# Nanobody design against a Hyphomicrobiales response regulator

The target is a response regulator transcription factor from Hyphomicrobiales, possibly a single domain of it.

Target sequence: MAEALRHDRQRRVDDRERKELRLLAESLTPREMDVLRGVARGLLNKQIAYELGITEITVKMHRSSAGRKLKSVSVADMVRKVELLS

Starting nanobody (both chains numbered sequentially): QVQLQESGGGLVQPGGSLRLSCAASGFTTDFSAMGWFRQAPGKEREFVAASSRSGGSTNYADSVKGRFTISTDNAKNTVYLQMNSLNSGDTAVYYCAAKWFRSSSYSSPKSYHYWGQGTQVTVSS

Here is the predicted structure of the unmutated complex.
Amino acid sequence: MAEALRHDRQRRVDDRERKELRLLAESLTPREMDVLRGVARGLLNKQIAYELGITEITVKMHRSSAGRKLKSVSVADMVRKVELLS
Amino acid sequence: QVQLQESGGGLVQPGGSLRLSCAASGFTTDFSAMGWFRQAPGKEREFVAASSRSGGSTNYADSVKGRFTISTDNAKNTVYLQMNSLNSGDTAVYYCAAKWFRSSSYSSPKSYHYWGQGTQVTVSS
Repeated sequence: MAEALRHDRQRRVDDRERKELRLLAESLTPREMDVLRGVARGLLNKQIAYELGITEITVKMHRSSAGRKLKSVSVADMVRKVELLS
Repeated sequence: QVQLQESGGGLVQPGGSLRLSCAASGFTTDFSAMGWFRQAPGKEREFVAASSRSGGSTNYADSVKGRFTISTDNAKNTVYLQMNSLNSGDTAVYYCAAKWFRSSSYSSPKSYHYWGQGTQVTVSS
């Protein structure tokens, strides 16, 4: 009983966070999305830059902007949020 | 850079048919869904149809159900829109769009981060 109630509470928290993340993600640009997809795949900034035909500095700018939009506090947090949206 | 390229638009008589194609290329093409939107002069862009990547989930606007069929060819990263029984209300620029996040709405343009340049469909007698 107590364990089932904790699982139900956690599911409702995750659903609420997912809804909020969907709204935040609406403001992502195509380039921010491209960079975010590369990060989620485990690519290094240099690898992402090569694939997109842009500089590493530009990748870092898009990565930082995407992180701010998703309110991410770390790379691990960013990846977790991407997984919740997937 | 992801690119979506539409083709197959044109002029057609009422009651006629057209088949639109949209090919995705570029960085990664692992979208969760692709879809079609349209915009008539002076109107907002409206949802037409969307299909999950596997083709197992499809959605249609009420105005096109029974007349339009969306399909996919994952080997070519391509989505198609078969448009039958066309009428003057179908005249618009048709845009291909792609979304990556599975949890976002299929019918909301805000869920789609990648867009084609559009192809004109004109239904006139």

Every structure and binding outcome here comes from a prediction model, and none has been measured.

## CDR3 and the target's helices

What does S103->R in the nanobody's CDR3 do? The mutant is predicted to bind far more tightly than the starting design and becomes the incumbent, the best design so far. Serine touches target R18 and L85 and hydrogen bonds to L85's backbone through both its side chain and main chain. Arginine keeps the main-chain bond, extends its side chain to the backbone of target S86, and adds a main-chain bond to target R22. Elsewhere, binder W100 gains contact with target A40, and binder F27 bonds to target R37. The longer reach seems to outweigh placing a positive charge near R18.

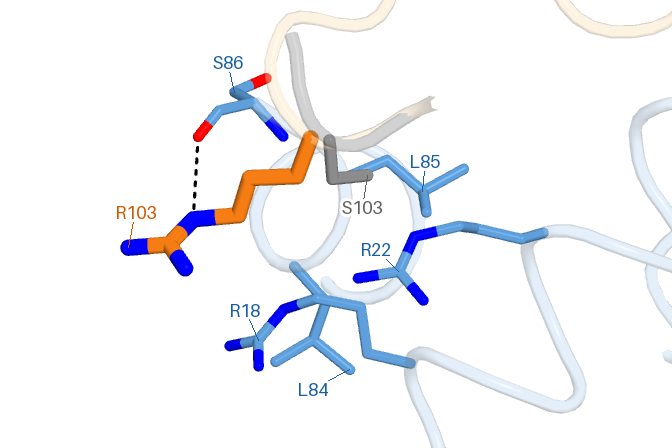
S103->R, with the old side chain in gray, the new one in orange, and target R18, R22, L85 and S86 in blue. Each close-up shows one of several predicted models, with close polar atoms joined by dashes; the text goes by what most predictions agree on, which may be fewer bonds.

How does W100->M in CDR3 fare? It is predicted to be severely damaging. Tryptophan lies against target M33, L36, R37, A40 and V82, a mostly hydrophobic patch. With methionine, the model cannot place the nanobody reliably. A slim, flexible chain probably covers too little of this surface.

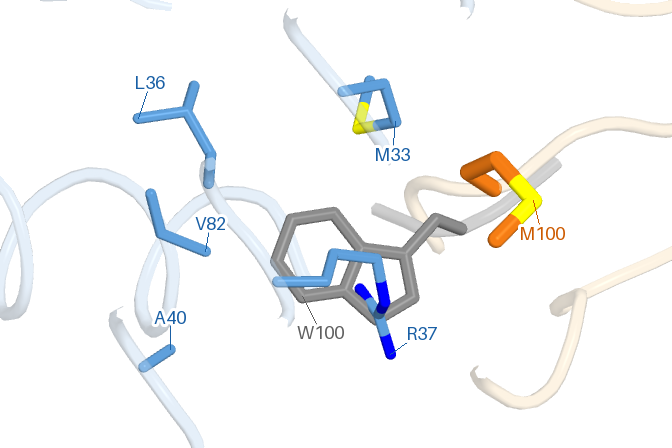
W100->M beside target M33, L36, R37, A40 and V82.

What about H113->Y, later in the same loop? This mutant comes out far behind in the prediction. Histidine hydrogen bonds to the backbone of target A25 while resting against target L28 and M33. Tyrosine leaves the binding orientation uncertain, perhaps because its hydroxyl sits too far out to reproduce that bond.

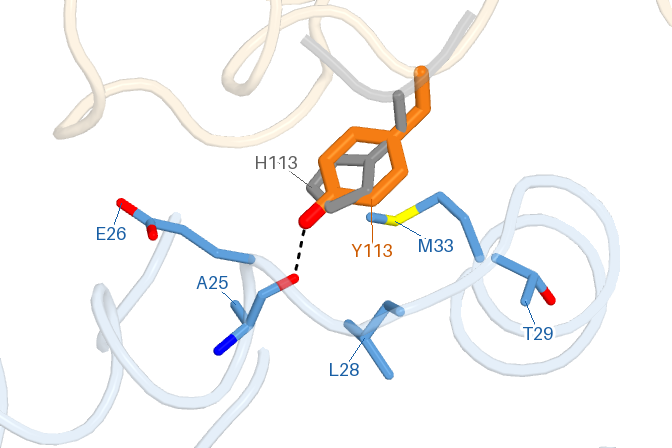
H113->Y near target A25, L28 and M33.

## CDR1, CDR3 and the surface around target R37

What follows from F31->L in CDR1? By the model, the mutant is much less likely to bind. Phenylalanine leans on target R37, and with leucine no dependable complex emerges. A flat ring may suit the arginine better than a branched chain does.

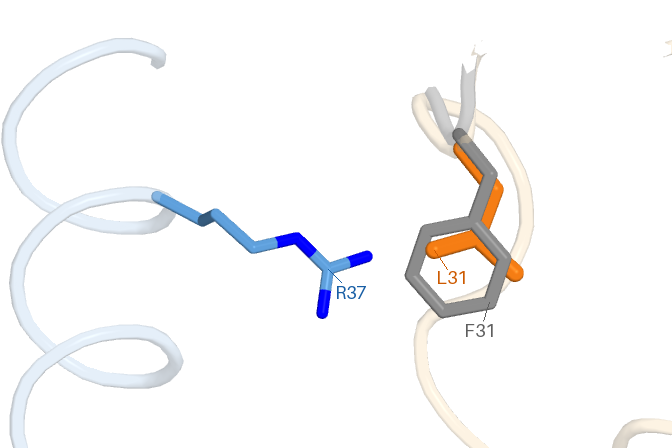
F31->L overlaid on the incumbent's pose, next to target R37.

Back in CDR3, how does H113->L compare? It is predicted to bind far more weakly, with no settled placement. Leucine could in principle suit target L28 and M33, but its side chain cannot hydrogen bond to target A25. Together with the tyrosine result, this suggests that the site needs both histidine's compact shape and its polar nitrogen.

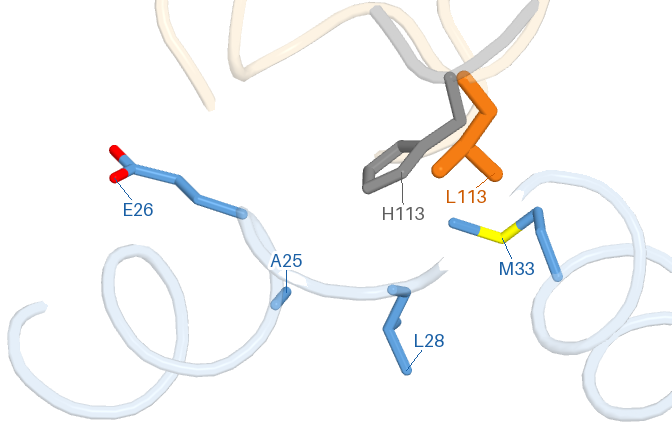
H113->L overlaid on the incumbent's pose, with target A25, L28 and M33.

What is the effect of F27->M in CDR1? The prediction puts it far behind the incumbent. Phenylalanine rests against target R41 and bonds through its backbone to target R37. Methionine keeps that bond but trades R41 for contact with R37 and target L52. Binder F31 and Y114 also lose interactions with R37, and binder R103 loses its side-on contact with target L85. The ring may help seat the whole nanobody.

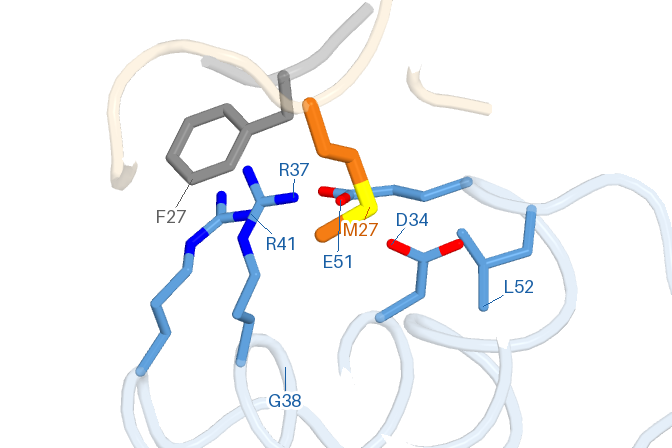
F27->M among target R37, R41, E51 and L52.

What happens when D30->G in CDR1 is paired with R103->G in CDR3? The pair is predicted to be strongly damaging. Binder D30's salt bridge with target R37 disappears. G103 only grazes target R22, whereas arginine also engaged target R18, L85 and S86, and binder R102 loses its backbone bond to L85. New contacts from binder T29, W100 and R102 do not appear to compensate. Neither mutation is tested alone, so the cost cannot be divided between them.

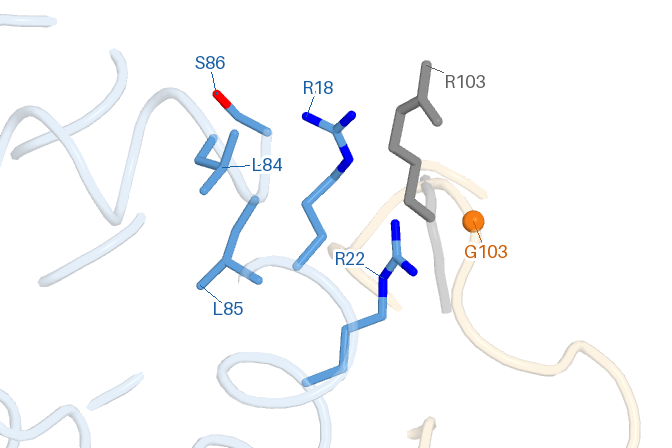
R103->G with target R18, R22, L85 and S86.

How does the model respond to Y114->S in CDR3? It predicts much weaker binding and finds no reliable arrangement. Tyrosine lies across target P30, M33, D34 and R37, hydrogen bonding to D34 and R37. Serine still has a hydroxyl, but probably lacks the reach and surface to do either job.

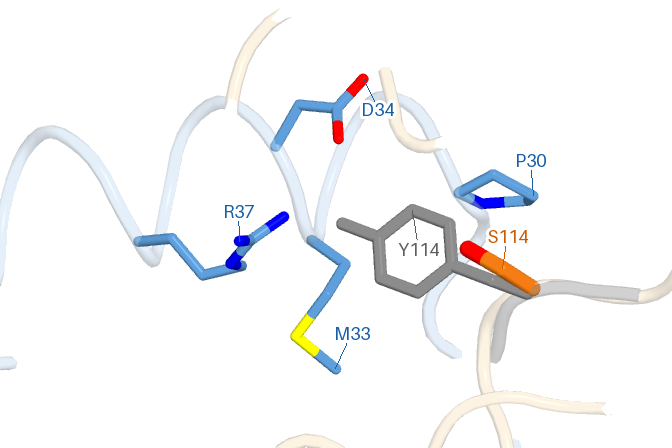
Y114->S overlaid on the incumbent's pose, facing target P30, M33, D34 and R37.

What does F27->T do in CDR1? This mutant is much less likely to bind, by the model. Threonine only brushes target E51, giving up phenylalanine's contact with target R41 and its backbone bond to target R37. Binder F31, W100 and R103 each lose contact too. As with methionine, the disturbance spreads, which supports a positioning role for the ring.

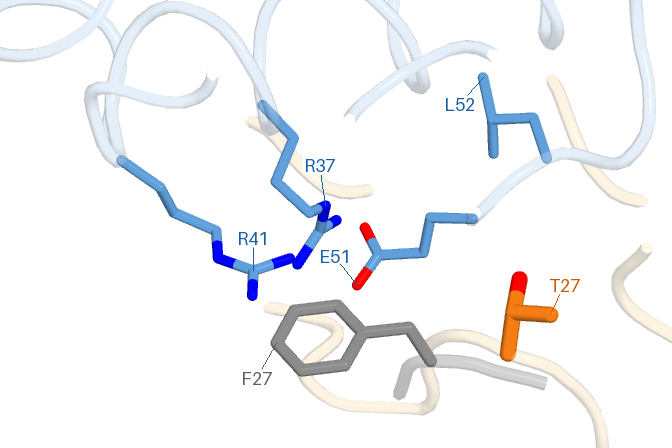
F27->T near target R37, R41, E51 and L52.

## The target's C-terminal end and central helix

What comes of R102->L in CDR3? It is predicted to be highly damaging, and the nanobody's position becomes uncertain. Arginine touches target S86 and forms a backbone-to-backbone bond with target L85. Leucine could make the same bond, so the contacts do not fully explain the result. A hydrophobic side chain may be ill suited to this polar chain end.

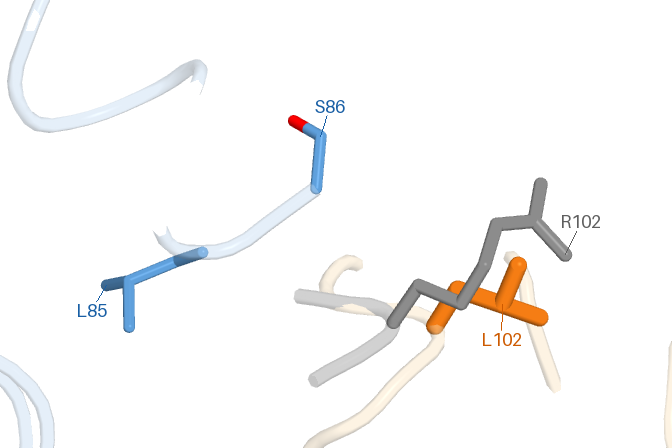
R102->L overlaid on the incumbent's pose, beside target L85 and S86.

How do F31->V in CDR1 and Y114->D in CDR3 fare together? The mutant falls far behind in the prediction, without a trustworthy placement. It removes both rings from around target R37, along with tyrosine's contacts to target P30, M33 and D34. Aspartate might attract R37 but could be repelled by D34. Other single mutations at both positions are already predicted to be costly, so either could be responsible.

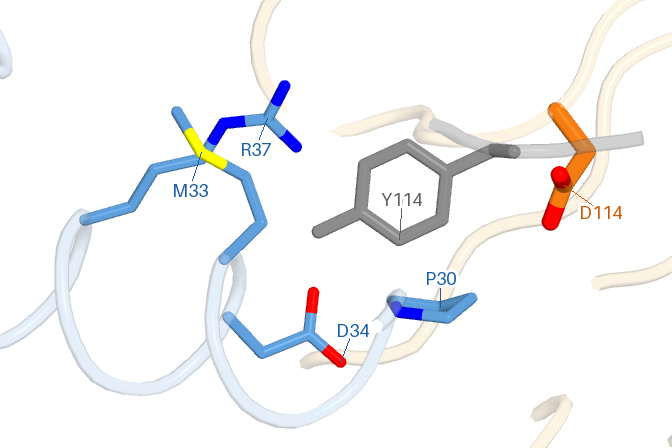
Y114->D opposite target P30, M33, D34 and R37.

What does the model make of R102->K in CDR3? It predicts weaker binding, though the drop is smaller than with leucine. Lysine keeps the bond to target L85 and the contact with target S86. Elsewhere, the backbone bond to target R37 passes from binder F27 to binder T28, and binder W100 loses target L36. Keeping a long, positive side chain may preserve the pose, but the local contacts do not explain the remaining cost.

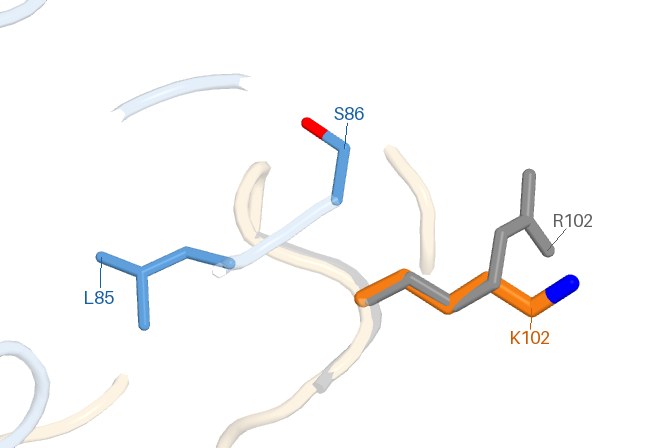
R102->K next to target L85 and S86.

## CDR2 and the edges of the interface

What do G56->S in CDR2 and S104->L in CDR3 do together? They are predicted to be advantageous, and this mutant becomes the incumbent, carrying both alongside R103. Binder position 56 makes no lasting target contact before or after. At binder position 104, serine merely skims target R22, while leucine settles against it, plausibly along the arginine's hydrocarbon stem. That is a possible source of the gain, but neither mutation is isolated.

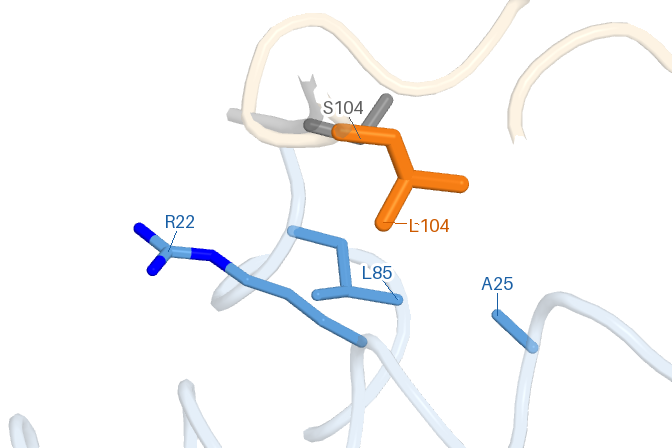
S104->L with target R22, A25 and L85.

How does R102->K behave in this background? It is predicted to be tolerated, about level with the incumbent, which stays. Lysine again keeps the L85 bond and S86 contact on the target, though it lacks a hydrogen bond that arginine now makes to S86's backbone. The earlier shifts elsewhere do not recur, suggesting that lysine's cost depends on the surrounding sequence.

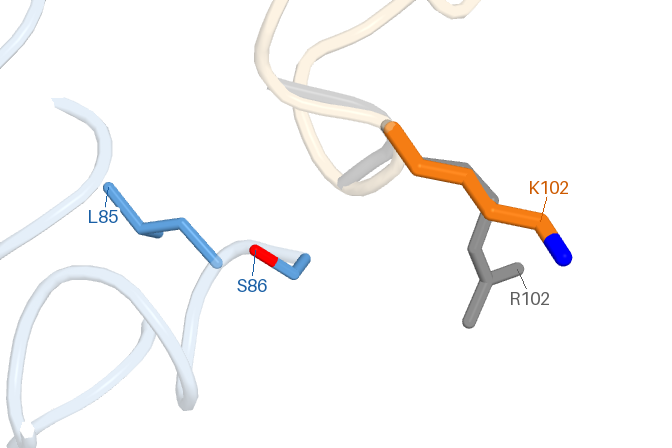
R102->K in the design carrying S56 and L104, beside target L85 and S86.

What about D30->E in CDR1? The mutant comes out behind in the prediction. Aspartate forms a salt bridge with target R37, and the longer glutamate bridges to both R37 and target R41. However, binder F27 moves from R41 to target E51 and L52, while binder F31 and Y114 no longer rest against R37. The added salt bridge seems to come at the expense of the rings' fit.

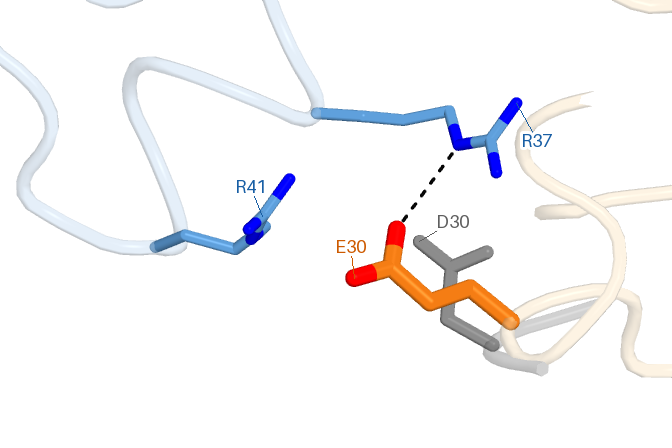
D30->E with target R37 and R41.

What results from combining W100->M and R103->G in CDR3? Binding is predicted to be far weaker, and the model cannot settle on a complex. The mutant gives up tryptophan's cover of the target patch around M33 and V82, and arginine's reach to target R18 and S86. W100->M alone does comparable harm in the earlier background, so this says little about glycine.

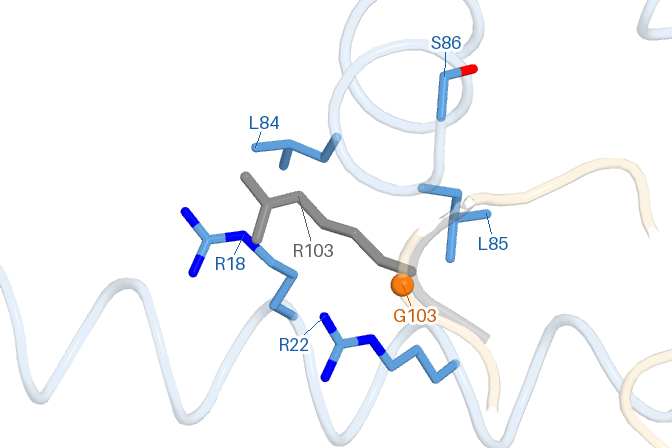
R103->G of the double mutant, near target R18, R22, L85 and S86.

## What this target wants from a binder

The best design overall carries G56->S, S103->R and S104->L. It has a confidently modelled interface and is predicted to bind far more tightly than the starting nanobody.

Final sequence: QVQLQESGGGLVQPGGSLRLSCAASGFTTDFSAMGWFRQAPGKEREFVAASSRSGSSTNYADSVKGRFTISTDNAKNTVYLQMNSLNSGDTAVYYCAAKWFRRLSYSSPKSYHYWGQGTQVTVSS

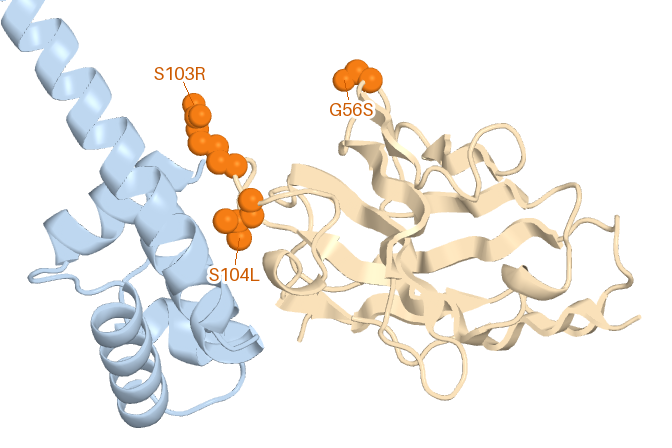
The final complex, with the target in pale blue, the nanobody in pale orange, and the side chains from G56->S, S103->R and S104->L as orange spheres.

The predictions favor an interface built on rings. Binder W100 covers the target's hydrophobic patch at M33, L36, A40 and V82, and binder F101, never mutated, sits alongside against A25, L28, M33, V82 and L85. Binder H113 supplies a compact, polar ring for target A25's backbone. Around target R37 and R41, the model prefers binder F27, F31 and Y114, with the short acid D30 forming a salt bridge.

Toward the target's C-terminus, the predictions favor long, positive side chains whose backbones bond to L85. Arginine at binder position 103 gives the clearest single gain, and arginine is the safer choice at 102, where lysine is tolerated in only one background. Binder L104 against target R22 is favored, though tested only together with binder S56.

The predictions argue against replacing the interface rings with smaller or nonaromatic side chains, enlarging binder H113 to tyrosine, putting leucine at binder position 102, or lengthening binder D30 to gain a salt bridge.